Design review of a nanobody against a cupin domain protein

The surface covered by the binder was a stretch of β-strands and neighboring loops on a cupin domain-containing protein from the TACK group of archaea. It offered a mixture of hydrophobic, polar and charged side chains. The binder was a single-domain antibody (VHH) of 119 residues, with the variable loops CDR1, CDR2 and CDR3.

Target sequence: MQVEKLFSSDKSIVLLNSNDRRIGIVLLKPGENVGFHGEGAFEEKLYILRGRGKVIIGDVEREFDEGEIVQINSCKHDVINCGNDILIYVYDCKVKH

Starting nanobody sequence: EVQLLESGGGLVQPGGSLRLSCAASGRLFSNAVRAWFRQAPGKERELVSEITNVGITNYADSVKGRFTISRDNSKNTLYLQMNSLKPEDTAVYYCNANEGIGSSSIDYWGQGTLVTVSS

Backbone model:
């Protein structure tokens, strides 16, 4: 049996990384954001495990809460913790080549 | 700037072993996925093995059971233990680090180290 730490000094970890799929966990402190990302063709789901925040796509913002699933397809976007508690979500990104 | 430097390549007989090392310099984040790729003459570069920041590993079918990837975060170094080497393992081996989140990432590559398996 092997026990590992999920987080060390960074705000994300990677659970699966392959040519066509990346799955990971993100932790954002209040007011933190990931930064705009989302190159190429992909389908991505964010599973919101704790906290609340918003997704920004161009000029459009969309709020999300704990327990929701956010679908993001092939667009640059940012994710921001706009709440007062930590935001934890799992992302499952299917990359299209 | 992140720089990756491989070492440990060389000439070895079939059935032999080699241990490759890849030292990283610069500000490589601990969440980077680390990997070894190889490219044989006339072939495309292929994934040999990878290891996530939480120790989840993946191996190409052709090396499973013979190669072992590991990382030493205190030395910022990636290793590949290659046992039971075969002539078809002859290639230039490249160290890779992938920093990213979701669909976004940055790849860093080493210059490569040659492994020749020949009698």
């Amino acid at each position: 049996m092997q026990v590992e730490k999920l987080f060390s000094s960074d705000k994300s970890i990677v659970l699966l990384n392959s040519n066509d799929r990346r799955i990971g966990i993100v932790l954002l402190k209040p007011g933190e954001n990931v930064g705009f990302h989302g190159e190429g063709a992909f389908e991505e789901k964010l599973y919101i495990l704790r906290g609340r925040g918003k997704v920004i796509i161009g000029d459009v913002e969309r709020e999300f809460d704990e327990g929701e699933i956010v679908q993001i397809n092939s667009c640059k976007h940012d994710v921001i913790n706009c709440g007062n508690d930590i935001l934890i979500y799992v992302y499952d990104c299917k990359v299209k080549h | 700037e992140v720089q990756l430097l491989e070492s440990g390549g060389g000439l070895v007989q079939p059935g032999g072993s080699l241990r490759l090392s890849c030292a990283a310099s610069g500000r490589l984040f601990s969440n980077a996925v680390r990997a070894w790729f190889r490219q044989a003459p006339g072939k495309e570069r292929e994934l040999v093995s990878e290891i996530t920041n939480v120790g989840i590993t993946n191996y190409a079918d052709s090396v499973k059971g013979r190669f072992t990837i590991s990382r030493d975060n205190s030395k910022n170094t990636l290793y590949l233990q290659m046992n039971s080497l075969k002539p078809e393992d002859t290639a230039v081996y490249y160290c890779n680090a992938n920093e990213g989140i979701g669909s976004s990432s940055i790849d860093y590559w080493g210059q490569g180290t040659l492994v020749t398996v020949s009698s």

All structures and effects on binding described here were predictions from evaluating modelled interfaces, and none was measured. Residues are numbered sequentially along each chain, without an antibody numbering scheme. Every mutation was made in the nanobody, and each trial was built on and compared with the working design, meaning the best one up to that point. At the outset this was the starting nanobody, for which no reliable binding pose was predicted.

Trial 1 made T52I+G102L, and the calculation disfavored the pair. It put branched hydrophobic side chains in place of a small hydroxyl-bearing residue in CDR2 and a glycine in CDR3. The nanobody had no dependable placement before or after, so there were no contacts to explain the result.

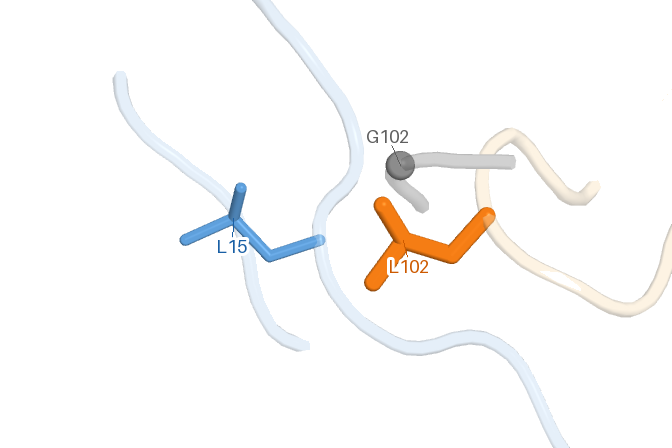
The binder's G102L near the target's L15, with the old binder laid onto the new pose, the old side chain in gray, the new one in orange and target residues in blue. These views use one predicted model apiece and draw its polar contacts as dashes; some don't hold up in repeat predictions, and the text doesn't count them.

In trial 2, V33P in CDR1 was disfavored. Proline restricts the backbone and removes an amide hydrogen, which may have suited this loop poorly, but with neither version convincingly docked the cause remained unknown.

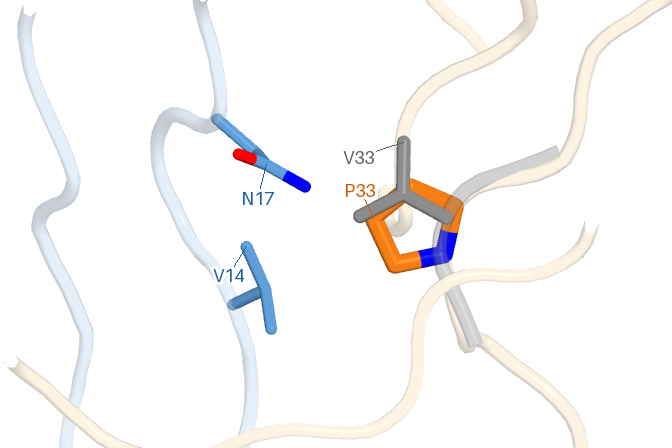
The binder's V33P with the target's V14 and N17.

Trial 3 introduced G102D+S103K, which the calculation disfavored. The mutations placed opposite charges side by side in CDR3. The pose stayed uncertain, and neither charge could be assigned a partner on the target.

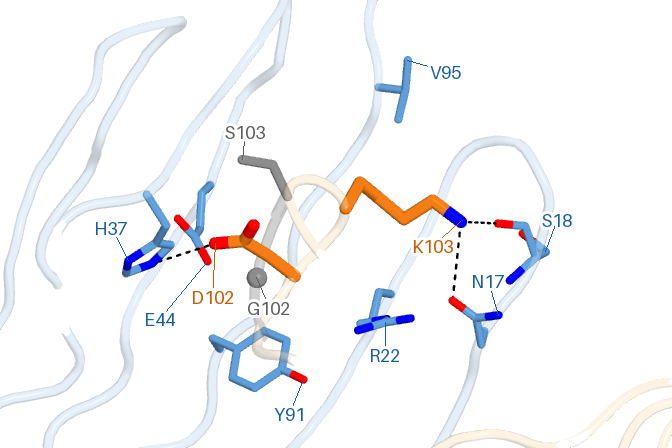
The binder's G102D+S103K among target residues including R22, H37, E44 and Y91.

S30P+G100M, in trial 4, was disfavored by the calculation. A proline in CDR1 and a long, flexible hydrophobic side chain in CDR3 produced no trustworthy interface, and their effects could not be separated.

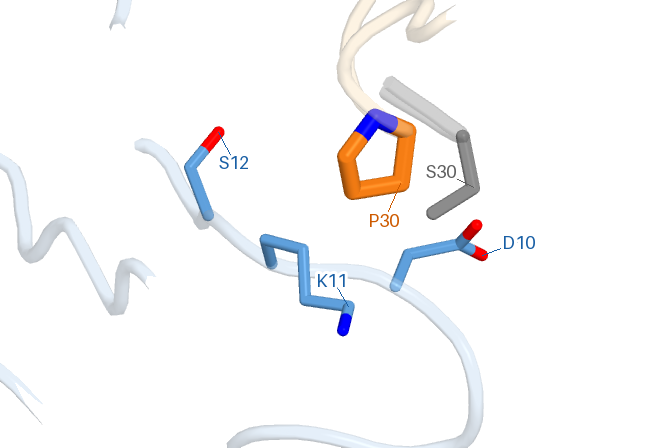
The binder's S30P beside the target's D10, K11 and S12, with the old binder laid onto the new pose.

Trial 5 tested N53L+N98F, and this combination was disfavored. Asparagines in CDR2 and CDR3 gave up their hydrogen-bonding amides for hydrophobic groups. Binding geometry remained unresolved, leaving no structural account of the decline.

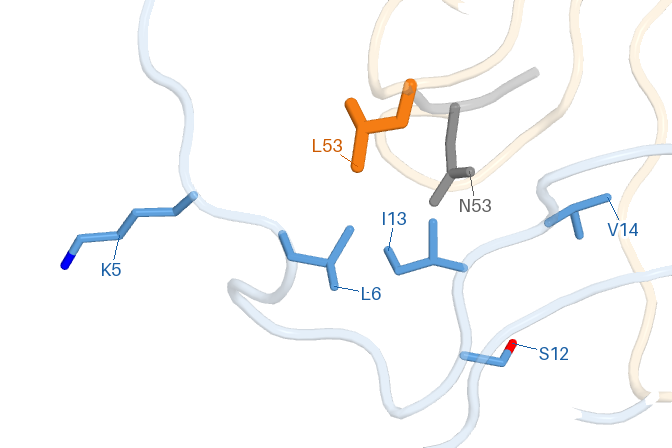
The binder's N53L with the target's K5, L6, S12, I13 and V14.

For trial 6 the mutation was V54Y, and the calculation disfavored it. Tyrosine gave CDR2 a larger aromatic surface and a hydroxyl, but no reliable contacts emerged for either.

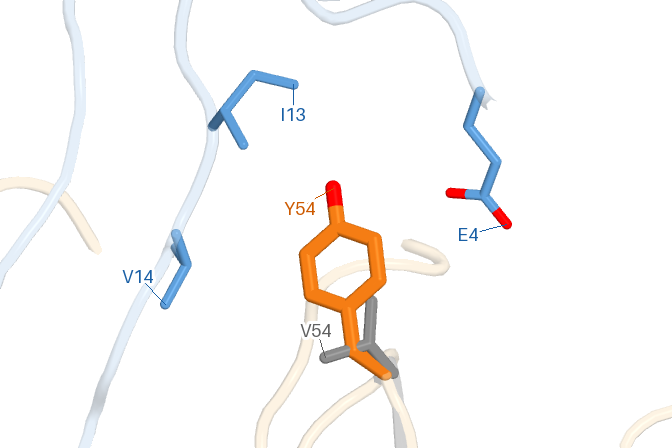
The binder's V54Y near the target's E4, I13 and V14, with the old binder laid onto the new pose.

S103Y in trial 7 was disfavored as well. This time the aromatic ring replaced a small polar residue in CDR3, and again there was no settled pose to interpret. The starting sequence remained the working design.

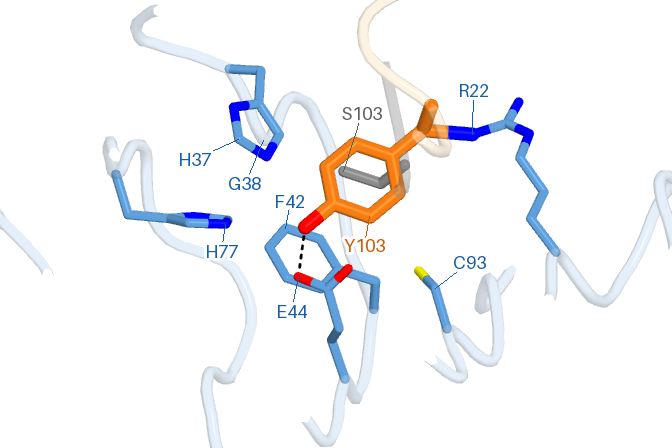
The binder's S103Y among target residues including R22, H37, F42 and E44.

Trial 8 made G102E+S104R in CDR3, and the calculation favored it. A defined pose appeared where there had been none. The side chain of the binder's E102 formed hydrogen bonds with the target's H37, H77 and Y89, and the residue lay against H37, E44 and Y91. Its backbone bonded to the target's R22 and Y91. The binder's R104 also used its backbone to bond to R22, while resting against H37.

A carboxylate is a good acceptor for histidine and tyrosine donors, and these bonds plausibly offset the cost of bringing E102 close to the target's negatively charged E44. Leucine at this position could not have made them, and aspartate might have been too short. That remained an inference, since each had been tried with a different companion mutation, and the gain here belonged to the pair. Both mutations entered the working design.

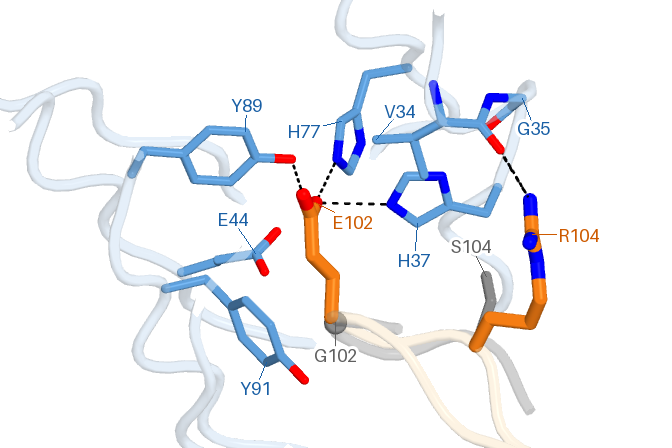
The binder's G102E+S104R with target residues including H37, E44, H77, Y89 and Y91.

In trial 9, N98S+S103N was strongly disfavored. In the working design, the binder's N98 had a hydrogen bond to the target's R22, and the binder's S103 sat against the target's F42. After these CDR3 mutations the pose was no longer reliable. Serine may have been too short to reach R22, or asparagine too bulky beside F42, and the trial could not distinguish between them.

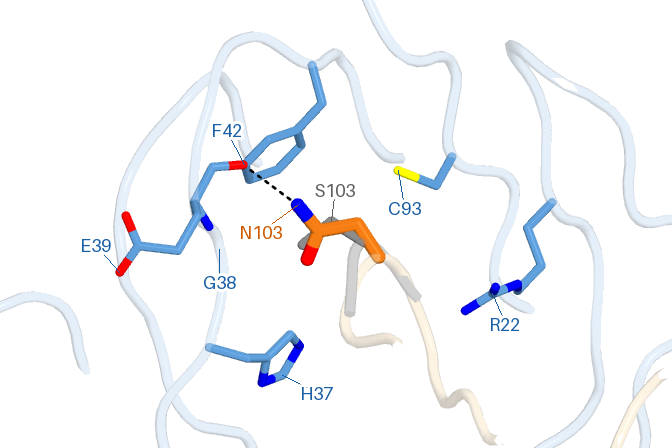
The binder's S103N with target residues including R22, H37, E39 and F42.

Trial 10 changed a single CDR2 residue, E50Q, and was favored by the calculation. The binder's E50 had only grazed the target's N17, whereas Q50 packed against it and formed a hydrogen bond to its backbone. Nearby, the binder's T52 and N53 gained hydrogen bonds to the backbone of the target's V14. Glutamine keeps the length of glutamate while dropping the charge and adding a donor, which probably let CDR2 settle closer to these strand residues. E50Q was carried forward.

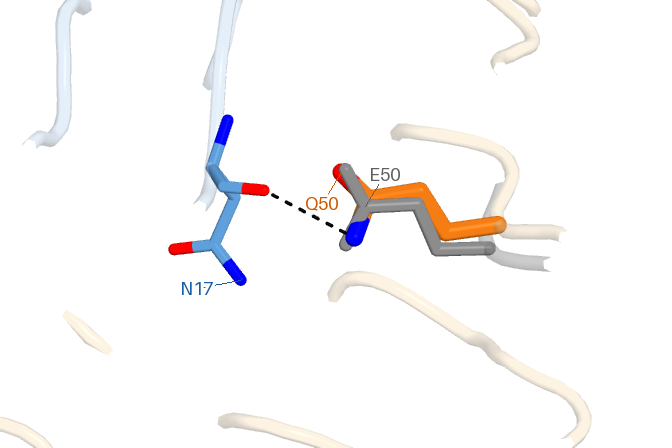
The binder's E50Q beside the target's N17.

G100I, the CDR3 mutation of trial 11, was disfavored. The binder's G100 had made only glancing contact with the target's S12, V14, R22 and Y91. Isoleucine packed against N17 and R22, and the backbone of the binder's S103 gained a bond to R22. However, the binder's N98 and the backbone of its E102 lost their bonds to R22, and its V33 lost contact with N17. The added side chain seemed to obtain its own contacts by displacing more useful ones, so glycine was retained.

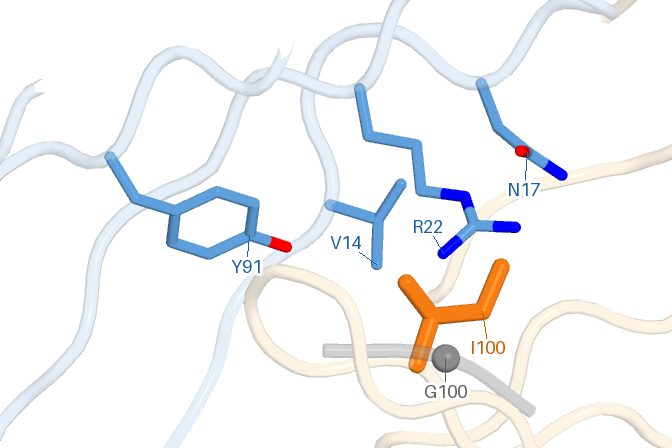
The binder's G100I with the target's V14, N17, R22 and Y91.

Trial 12 combined N53L+S105I, and the calculation disfavored it by a wide margin. The binder's N53 in CDR2 had rested on the target's I13 and bonded to the backbone of V14, while its S105 in CDR3 had bonded to the target's R22. Neither replacement side chain could form hydrogen bonds, and the predicted placement became unreliable. Losing these polar links was a plausible cause, though neither mutation was tested alone.

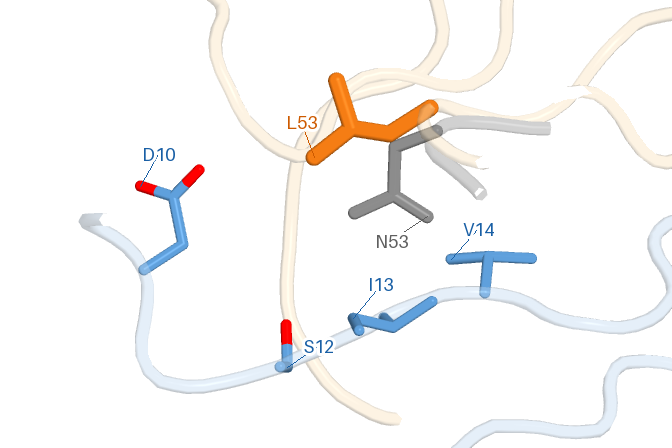
The binder's N53L with the target's D10, S12, I13 and V14.

With G100F+R104D, trial 13 was heavily disfavored. The binder's G100 had lightly touched the target, and its R104 had bonded to the target's R22 through the backbone and lain against H37. No credible pose survived. A ring at position 100 may have crowded the interface, and shortening residue 104 while reversing its charge may also have mattered.

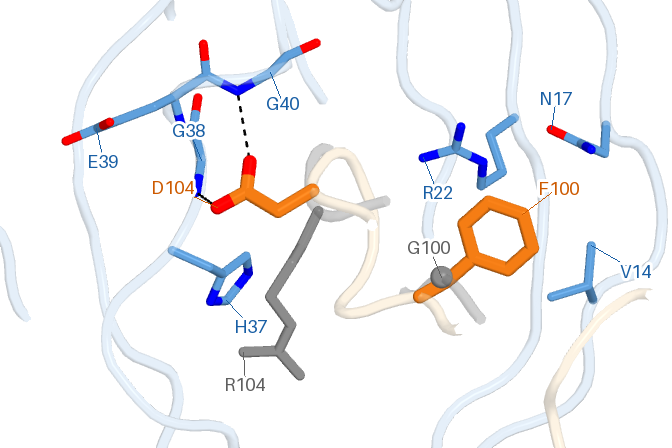
The binder's G100F+R104D among target residues including V14, N17, R22, H37 and E39.

Trial 14 tested G100R alone, which the calculation strongly disfavored. The glycine's faint contacts gave way to an interface that could not be modelled with confidence. Repulsion from the target's R22 may have contributed, but uncharged isoleucine had also done worse than glycine. Limited room, or a need for glycine's backbone freedom, fitted both results.

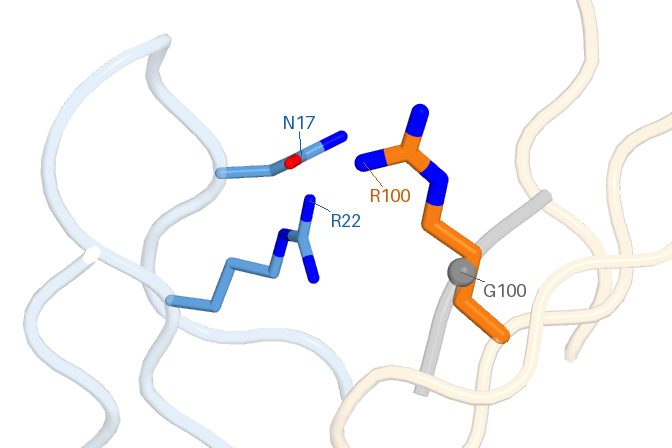
The binder's G100R near the target's N17 and R22.

F29E+G100P in trial 15 was sharply disfavored, and the defined pose disappeared. The binder's F29 in CDR1 had no consistent contact with the target, though it might have supported its own loop. Proline at position 100 replaced the most flexible residue with the most constrained. The outcome agreed with a preference for glycine there, without excluding harm from F29E.

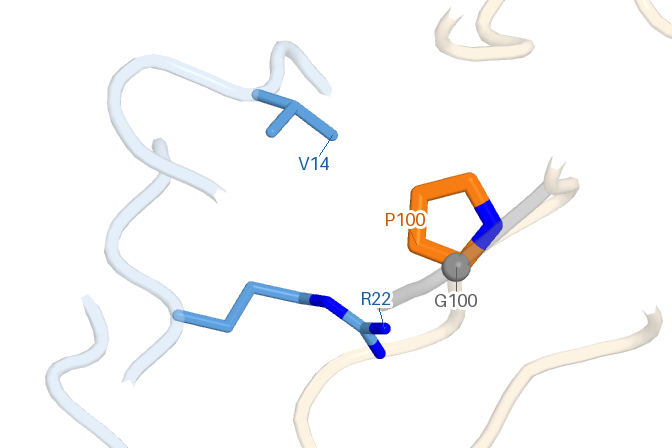
The binder's G100P near the target's V14 and R22.

Trial 16 made N31S+N98I, and the calculation disfavored it markedly. The binder's N31 in CDR1 had bonded to the target's S12, and its N98 to the target's R22. The variant could not be docked reliably. Serine shortened the reach of one polar side chain and isoleucine removed the other's bonding ability, so either could have been responsible.

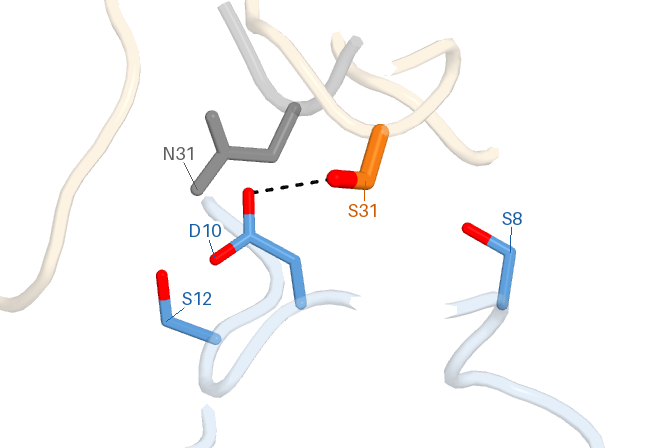
The binder's N31S with the target's S8, D10 and S12.

In trial 17, N53S+I101F was favored by the calculation. The binder's I101 in CDR3 had packed against the target's V26 and V34. F101 kept those contacts and extended to S12, H37 and Y91, suggesting that a broad aromatic ring filled this partly hydrophobic, partly aromatic site better. In CDR2, S53 only brushed the target's I13 and lacked the bond that N53 had made to the V14 backbone, showing that this bond was dispensable in the new context.

Elsewhere, the binder's N31 gained a hydrogen bond to the target's S12 backbone, its S103 gained one to the E39 backbone, and its E102 came against C93. The bonds from the binder's T52 to the target's V14 and from its E102 to Y89 were lost. The contacts pointed toward F101 as the likelier source of the gain, but no variant isolated it. Both mutations were kept.

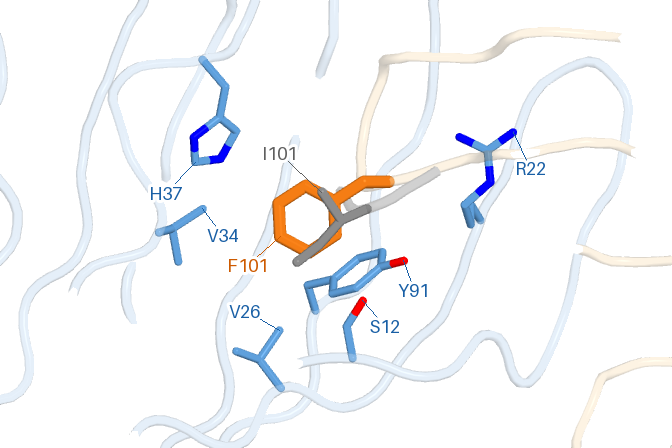
The binder's I101F with the target's S12, R22, V26, V34, H37 and Y91.

The best design overall carried E50Q+N53S+I101F+G102E+S104R. The calculation favored it far above the starting nanobody, although confidence in its predicted interface was only moderate.

Final nanobody sequence: EVQLLESGGGLVQPGGSLRLSCAASGRLFSNAVRAWFRQAPGKERELVSQITSVGITNYADSVKGRFTISRDNSKNTLYLQMNSLKPEDTAVYYCNANEGFESRSIDYWGQGTLVTVSS

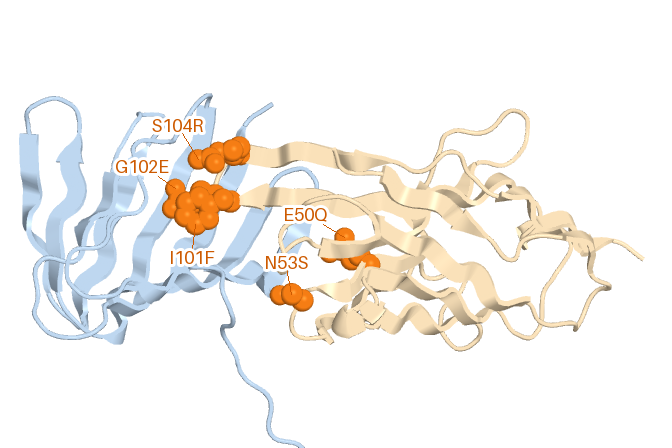
The whole final complex, with the target in pale blue, the binder in pale orange and the side chains that differ from the start as orange spheres.

Taken together, the predictions favored an interface centered on CDR3. They favored an aromatic residue at binder position 101 against the target's V26, V34, H37 and Y91, followed by glutamate at 102 to bond with H37 and H77 despite the nearby E44. The target's R22 was a hub for hydrogen bonds, from the side chains of the binder's N98 and S105 and the backbones of E102 and R104. A small polar residue at binder position 103 suited the space by the target's E39 and F42. Most of these preferences rested on contacts and paired mutations, while single mutations directly supported neutral glutamine at 50, facing the target's N17, and glycine at 100.

Outside CDR3, the favored model used the binder's polar S30 and N31 to bond with the target's D10 and S12. Modest side chains at binder positions 33, 52, 54 and 56 covered the target's I13, V14, L15 and N17. The predictions argued against filling position 100, restoring the negative charge at 50, or trading the polar partners of R22 for hydrophobic residues. Added bulk was favored where it extended existing packing and left the hydrogen bonds around R22 in place.